Editing a minibinder against IalB

The target is the invasion associated locus B (IalB) protein of Pseudovibrio exalbescens.

Target sequence: MYHLLRIAIAIITTLGCAYAEKQPSSRIETYSDWTLRCIPFGEEKPPQCQLLQELSNKQSGQRILAFIVERGNDENLTGTLLMPFGLDLQKGIEGTIDPDQALQKTHFSTCLPSGCLASLDIDDDLEQGLRRGTALQLSVWSISAAQRVEIELSLKGFTAALNRLNSLMENQ

Starting binder: MIYIIPLSKDRALIFFESKKGNIFAFPFDKKKVKNFKIYEKKNFVSVTFEYDGKKYSLLIPLD

Co-folded model of the target and the binder:
């Protein structure tokens, strides 16, 4: 019998004596179509950084999707896609970098209130494709349209953002 | 809001989204993480854990 991982939110009742909590600083840098964001990762440790691109509906401002790229403890890059609702989850996400390089099909993990998540491993070959490429084309199946739809993500600025991420996360 | 999402047998993802829509993702190896705790502070969320024998504190701004 699996216990659902119950995150016991320890609600610490504050007694009105405000402990001054130091607000953590974060770093935000923009590289063309990519955003670098870093947050503290512990005392005297390099920050944890990620690259982000979001697509939004220009009229409503509502996020259509997001793509987060970060380097984990195992040196490989990991991509996280937050995708819109209404997709055939069993068909997953197909991708190509320009016409020359296909990504391995990416599978959805779960849906949250803000969208459906899929994770991909970014090995060295894929990283080089993302660095050299102009655009990442994502192909998904829309349930309401009963067909595949294409979504383009710009790779403009990706290399510069990734180089900055690598520099900030090294022990310097 | 913080979510812990299984990715595979050995990997999971911390996924955070603030009320203003800022998002953060952190994949980790489930076998190397112990003593996972989440603390909500005034201006940030602190996610603490031991990873591969070392202590970490991921400080995510609430914006």
């Amino acid at each position: 019998m699996y216990h659902l991982l119950r995150i016991a939110i320890a609600i610490i009742t504050t007694l009105g004596c405000a402990y001054a909590e130091k607000q953590p600083s974060s770093r935000i840098e923009t590289y063309s179509d990519w955003t670098l964001r870093c947050i503290p990762f512990g005392e005297e440790k390099p920050p944890q950084c990620q690259l982000l691109q979001e697509l939004s509906n220009k009229q409503s401002g509502q996020r259509i999707l997001a793509f987060i790229v970060e380097r984990g403890n195992d040196e490989n890059l990991t991509g996280t896609l937050l995708m819109p609702f209404g997709l055939d989850l069993q068909k997953g996400i197909e991708g190509t970098i320009d016409p020359d390089q296909a990504l391995q099909k990416t599978h959805f993990s779960t849906c949250l209130p803000s969208g459906c998540l899929a994770s991909l491993d970014i090995d060295d070959d894929l990283e080089q494709g993302l660095r050299r490429g102009t655009a990442l084309q994502l192909s998904v199946w829309s349930i309401s349209a009963a067909q595949r739809v294409e979504i383009e993500l710009s790779l403009k600025g990706f290399t510069a953002a990734l180089n900055r991420l690598n520099s900030l996360m090294e022990n310097q | 809001m913080i979510y812990i999402i299984p990715l595979s047998k050995d990997r999971a993802l911390i996924f955070f989204e603030s009320k203003k829509g800022n998002i953060f993702a952190f994949p980790f190896d489930k076998k190397k993480v112990k003593n996972f705790k989440i603390y909500e502070k005034k201006n940030f969320v602190s996610v603490t854990f031991e990873y591969d024998g070392k202590k970490y504190s991921l400080l995510i701004p609430l914006d």

All structures and binding effects here are computed, and none has been measured.

1. Binder F24, in strand 3, rests against target I39, Q48 and Q50. Will the target be bound less tightly after F24->S? Prediction: Yes, far less tightly. Serine only grazes target R37, Q50 and I68. Binder F26 shifts from target F41 to I39, while binder I60 loses I39. A small polar side chain probably cannot cover the surface the ring did. The starting design remains the reference.

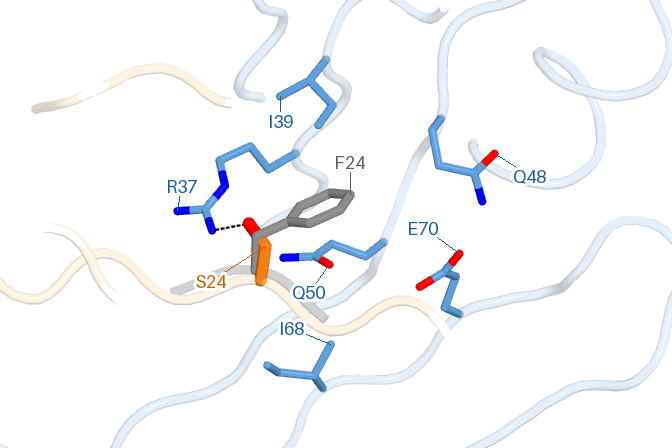
F24->S, with the old side chain gray, the new one orange, and target residues including I39, Q48 and Q50 blue. The close-ups each come from a single predicted structure, whose polar contacts are dashed; the text counts only contacts that most of the models share.

2. Binder N43, in strand 5, just brushes target Q23. Which direction does affinity move with N43->Q? Prediction: Nowhere; it stays about level. The longer amide lies against target Q23, but this loop contact seems to add little. The edit is not kept.

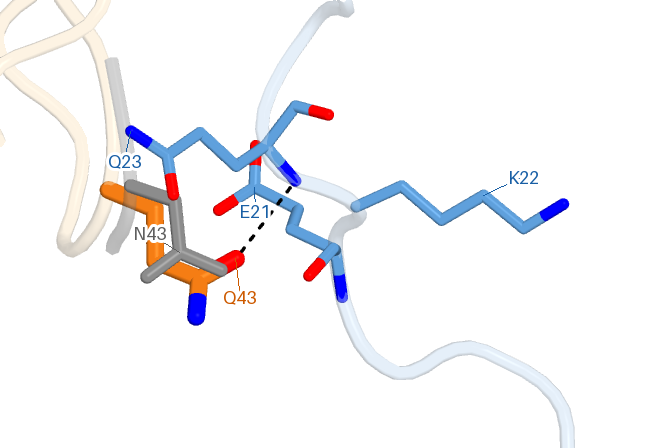
N43->Q beside target E21, K22 and Q23.

3. Binder E17, in strand 2, forms a salt bridge with target R63 and a hydrogen bond with S114. Binder F49, in strand 5, leans on target F41. Would skipping E17->Y + F49->E mean missing a better binder? Prediction: No, skip it; binding declines steeply. Tyrosine touches target S114 but makes neither polar bond. Glutamate hardly reaches target F41, which binder F26 also loses. Either the broken charge pair or the lost aromatic packing could be responsible.

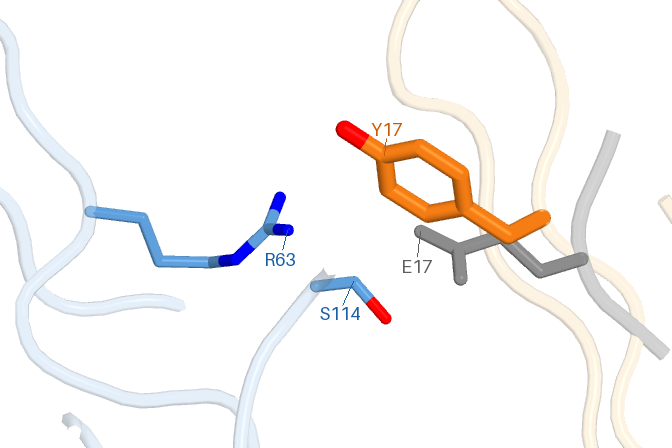
E17->Y with target R63 and S114.

4. Binder P27, in strand 3, sits against target E70 and T78. Does P27->S favour binding or disfavour it? Prediction: Favours it. Serine hydrogen-bonds to both target residues, and its backbone also bonds to E70. Proline has neither a hydroxyl nor a backbone NH, so serine likely suits this polar patch better. This design becomes the reference.

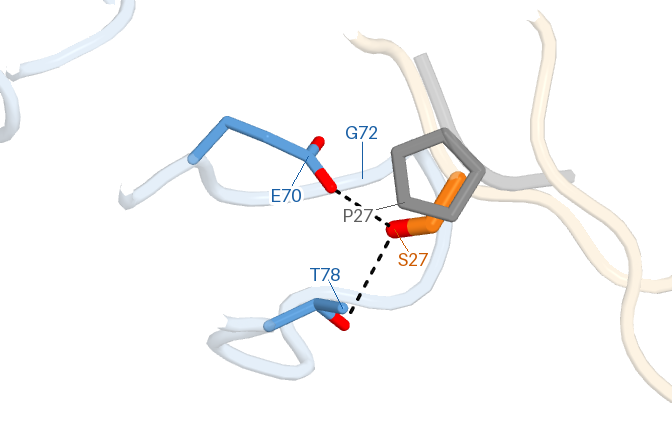
P27->S with target E70, G72 and T78.

5. Binder Y39, in strand 4, makes no lasting contact with the target. What does Y39->F do to binding? Prediction: Nothing notable; binding holds steady. Phenylalanine makes none either, so the hydroxyl presumably has no role at the interface. The reference stands.

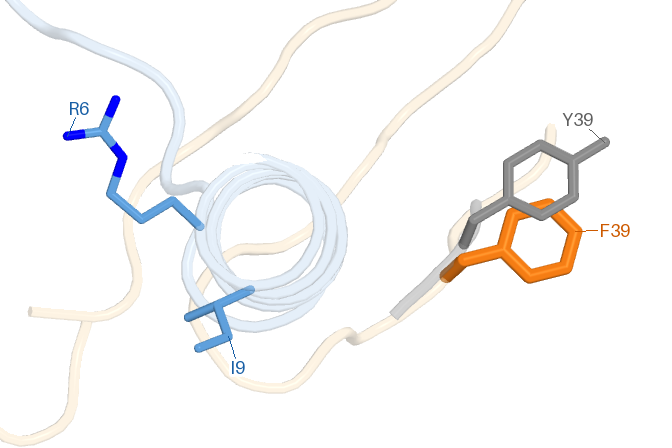
Y39->F with target R6 and I9.

6. In strand 6, the backbone of binder K55 hydrogen-bonds to target K45, and that of S57 pairs with target F41 and G42. Assuming K55->T + S57->E were built, would it beat the reference? Prediction: Probably not; they would be about even. Threonine loses target K45, and glutamate keeps only the G42 pairing. The lost bonds may be minor, or the edits may offset each other. Neither is kept in this round.

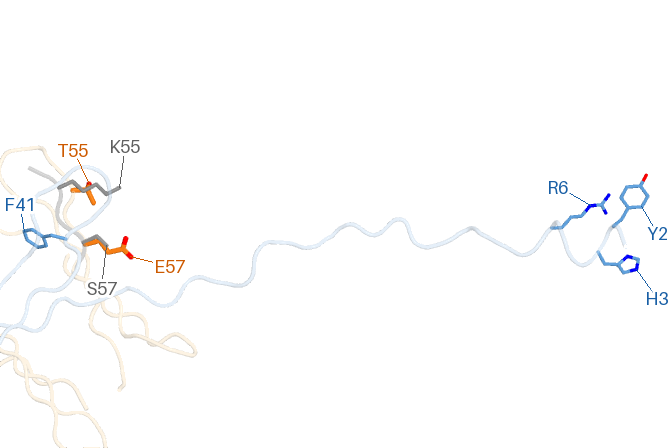
K55->T + S57->E with target Y2, H3, R6 and F41.

7. Binder F36 lies in a loop without persistent target contact, while binder S57 pairs with the backbone of target F41 and G42. Will the target be bound less tightly after F36->M + S57->E? Prediction: No, more tightly. Methionine also stays off the target, and glutamate retains just the G42 pairing, so the contacts do not explain the gain. Neither edit is tested alone, so neither can take the credit. Both join S27 in the new reference.

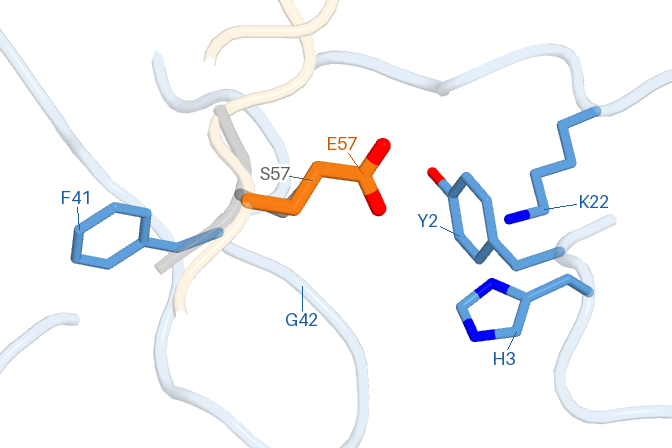
S57->E with target K22, F41 and G42.

8. Binder N43 grazes target Q23. Binder L59, in strand 6, nestles against target P24 and P40 and pairs with the P40 backbone. Which way does affinity move with N43->R + L59->E? Prediction: It stays roughly put. Arginine finds no stable partner. Glutamate loses target P24 but keeps both P40 interactions, which may matter more than the side chain's identity. The reference is unchanged.

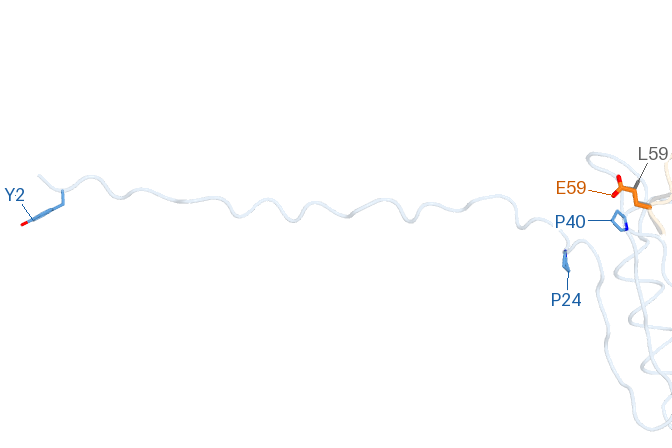
L59->E with target Y2, P24 and P40.

9. Binder S27 hydrogen-bonds to target E70 and T78, and in this reference also pairs with the backbone of target N73. Would passing over S27->P mean missing a better binder? Prediction: No; binding declines. Proline still touches target E70 and T78 but makes none of those bonds, and binder F26 gains a backbone bond to E70 while losing N73. This reversal of round 4 supports the inference that hydrogen bonding matters here. Serine stays.

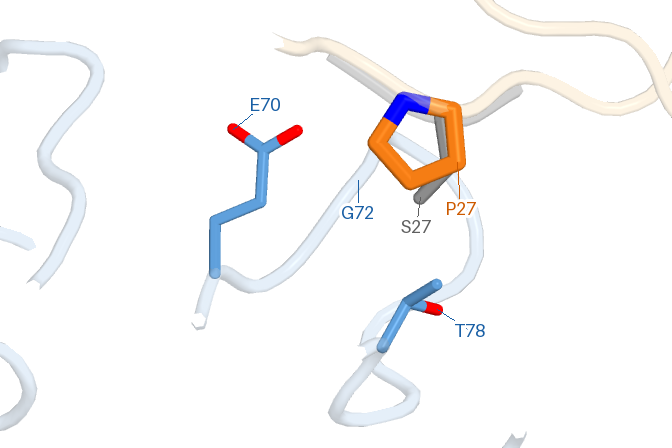
S27->P with target E70, G72 and T78.

10. Binder F24 covers target I39, Q48 and Q50. Does F24->W favour binding or disfavour it? Prediction: Neither, it seems. Tryptophan keeps target I39 and Q50 and trades Q48 for R37. Unlike serine, a larger ring apparently covers the site about as well as phenylalanine, which is retained.

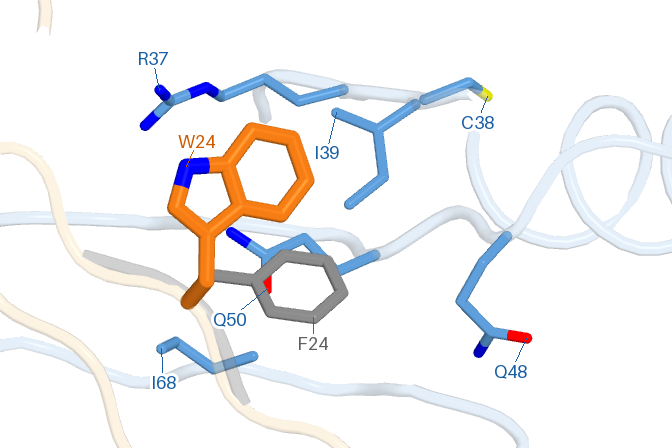
F24->W with target R37, I39, Q48 and Q50.

11. Binder F44, in strand 5, rests on target P24, and binder E57 pairs with the backbone of target G42. What does F44->Y + E57->Q do to binding? Prediction: Very little. Tyrosine keeps the ring against the proline, and glutamine adds a backbone bond with target F41. The charge at binder position 57 looks dispensable, at least in this combination. Neither edit is carried forward.

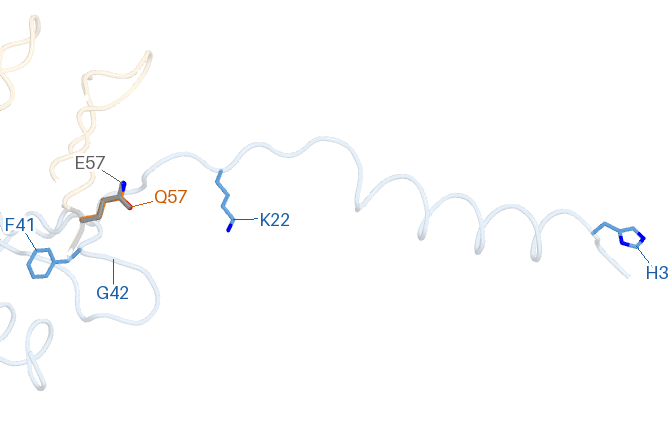
E57->Q with target K22, F41 and G42.

12. Binder F24 contacts target I39, Q48 and Q50, and binder I60, in strand 6, also presses on I39. If F24->Y + I60->Q were built, would it beat the reference? Prediction: Probably not; it would fall short. Tyrosine keeps the ring's contacts and adds a hydrogen bond to the target Q48 backbone. Glutamine only skims target R37 and I39, and binder K55 loses its bond to target K45. Poorer hydrophobic cover of I39 is a plausible cause, though the edits are not separated.

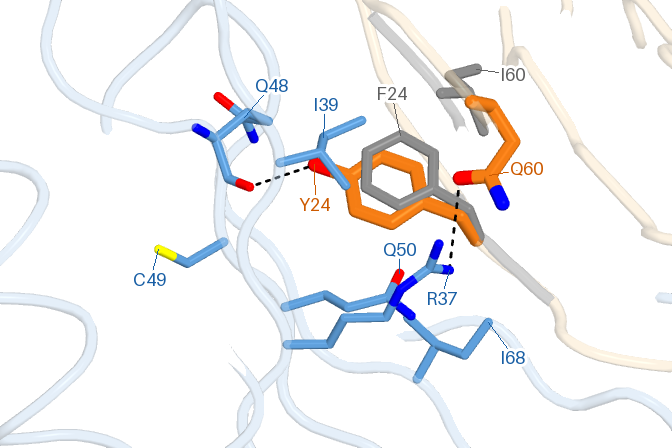
F24->Y + I60->Q with target R37, I39, Q48 and Q50.

13. Binder F28, in strand 3, lies against target N73. Will the target be bound less tightly after F28->Y? Prediction: No, about equally tightly. Tyrosine makes only glancing contact with target N73, suggesting that this side-chain packing contributes little. The reference holds.

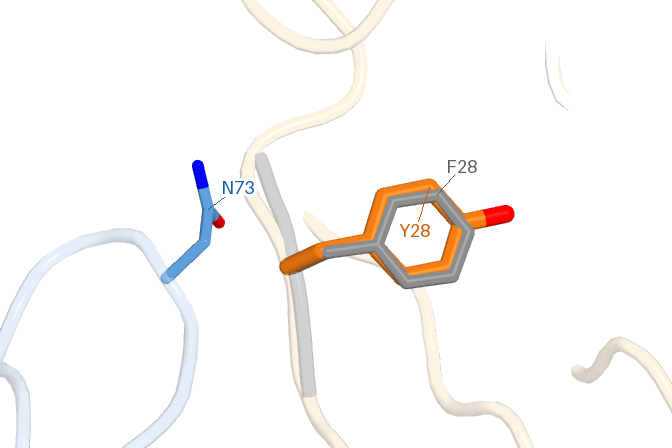
F28->Y beside target N73.

14. The backbone of binder D29, in strand 3, hydrogen-bonds to target N73, and binder D63, at the chain's end, brushes target R37. Which direction does affinity move with D29->K + D63->W? Prediction: Downward. Lysine touches target D74, but the N73 bond is gone. Tryptophan hydrogen-bonds to target S26 and lies against S26, R37 and I39. The lost bond, or the removal of an acid near target R37, may outweigh these additions. Both aspartates stay.

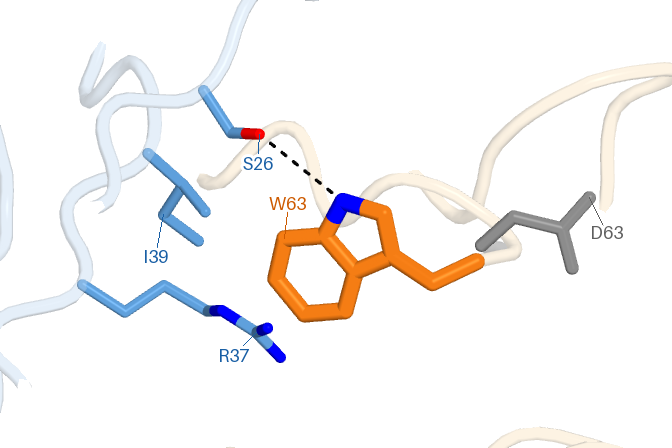
D63->W with target S26, R37 and I39.

15. Binder K54, in strand 6, has no regular partner on the target. Would leaving out K54->E mean missing a better binder? Prediction: No, it binds about the same. Glutamate forms a salt bridge with target K45, while binder K55 loses its backbone bond to that lysine. The two effects may cancel, and the edit is set aside.

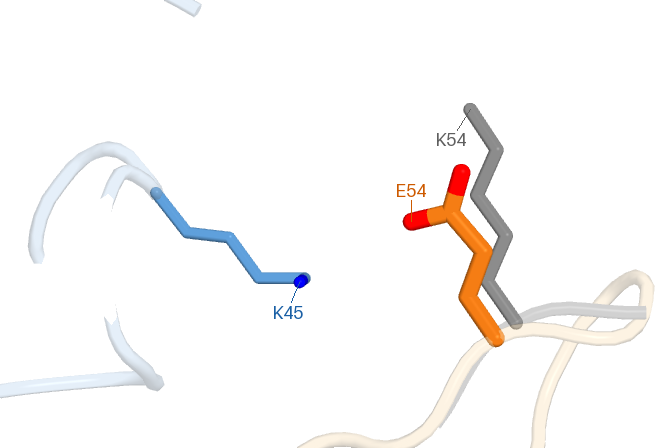
K54->E beside target K45.

16. Binder E57 pairs with the backbone of target G42, and binder L58, next along strand 6, fits against target I39, F41 and Q48. Does E57->R + L58->M favour binding or disfavour it? Prediction: Neither, it seems. Both new residues keep those contacts, although binder F24 loses target Q48 and binder L59 loses its packing against target P40. Backbone pairing can plausibly survive a charge reversal, and methionine preserves the hydrophobic bulk. The reference stands.

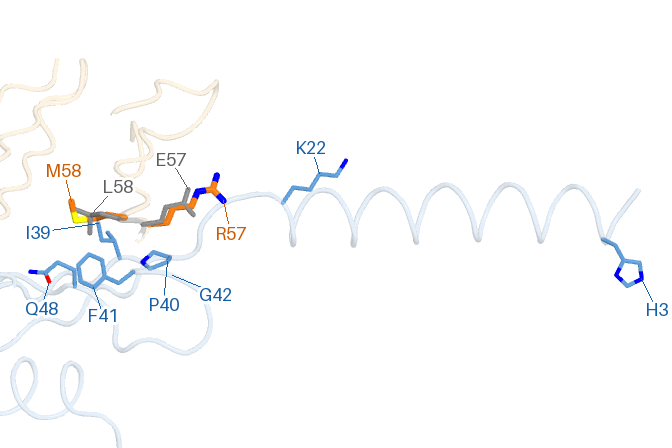
E57->R + L58->M with target I39, F41, G42 and Q48.

The best design overall comes from round 7. It carries P27->S + F36->M + S57->E and is predicted to bind far better than the start, with a confidently modelled interface.

Final binder: MIYIIPLSKDRALIFFESKKGNIFAFSFDKKKVKNMKIYEKKNFVSVTFEYDGKKYELLIPLD

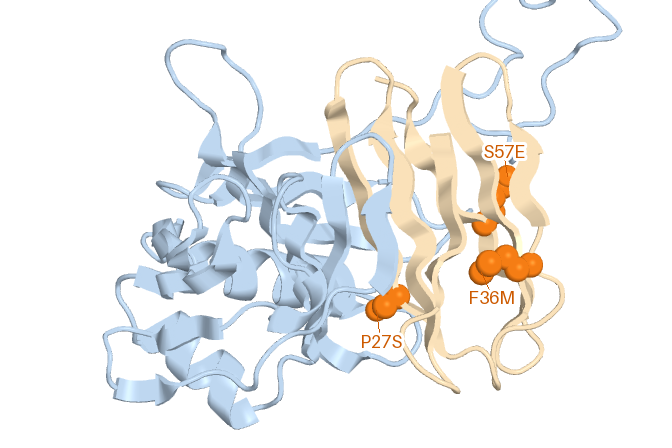
The final complex, with the target pale blue, the binder pale orange, and side chains that differ from the start as orange spheres.

The predictions favour a binder that lays strands 3 and 6 along the target, combining hydrophobic cover with hydrogen bonds. The clearest preferences are phenylalanine or tryptophan at binder position 24, over target I39 and Q50, and serine at position 27, bonding to target E70 and T78. Binder L58 and I60 help cover target I39, and binder F26, F49 and Y56 gather around target F41. The backbones of binder positions 57 and 59 pair with target G42 and P40 and seem tolerant of different side chains. Binder E17 supplies an acid for target R63. The model also pairs binder R11 with target D74 and D121 and sets binder Y3 and F15 against target L112, though no round tests these positions.

The predictions disfavour serine in place of the ring at binder position 24 and proline at 27. They also argue against E17->Y + F49->E, F24->Y + I60->Q and D29->K + D63->W, each judged only as a pair. An added contact at the edge of the site is not, by itself, a reason to expect tighter binding.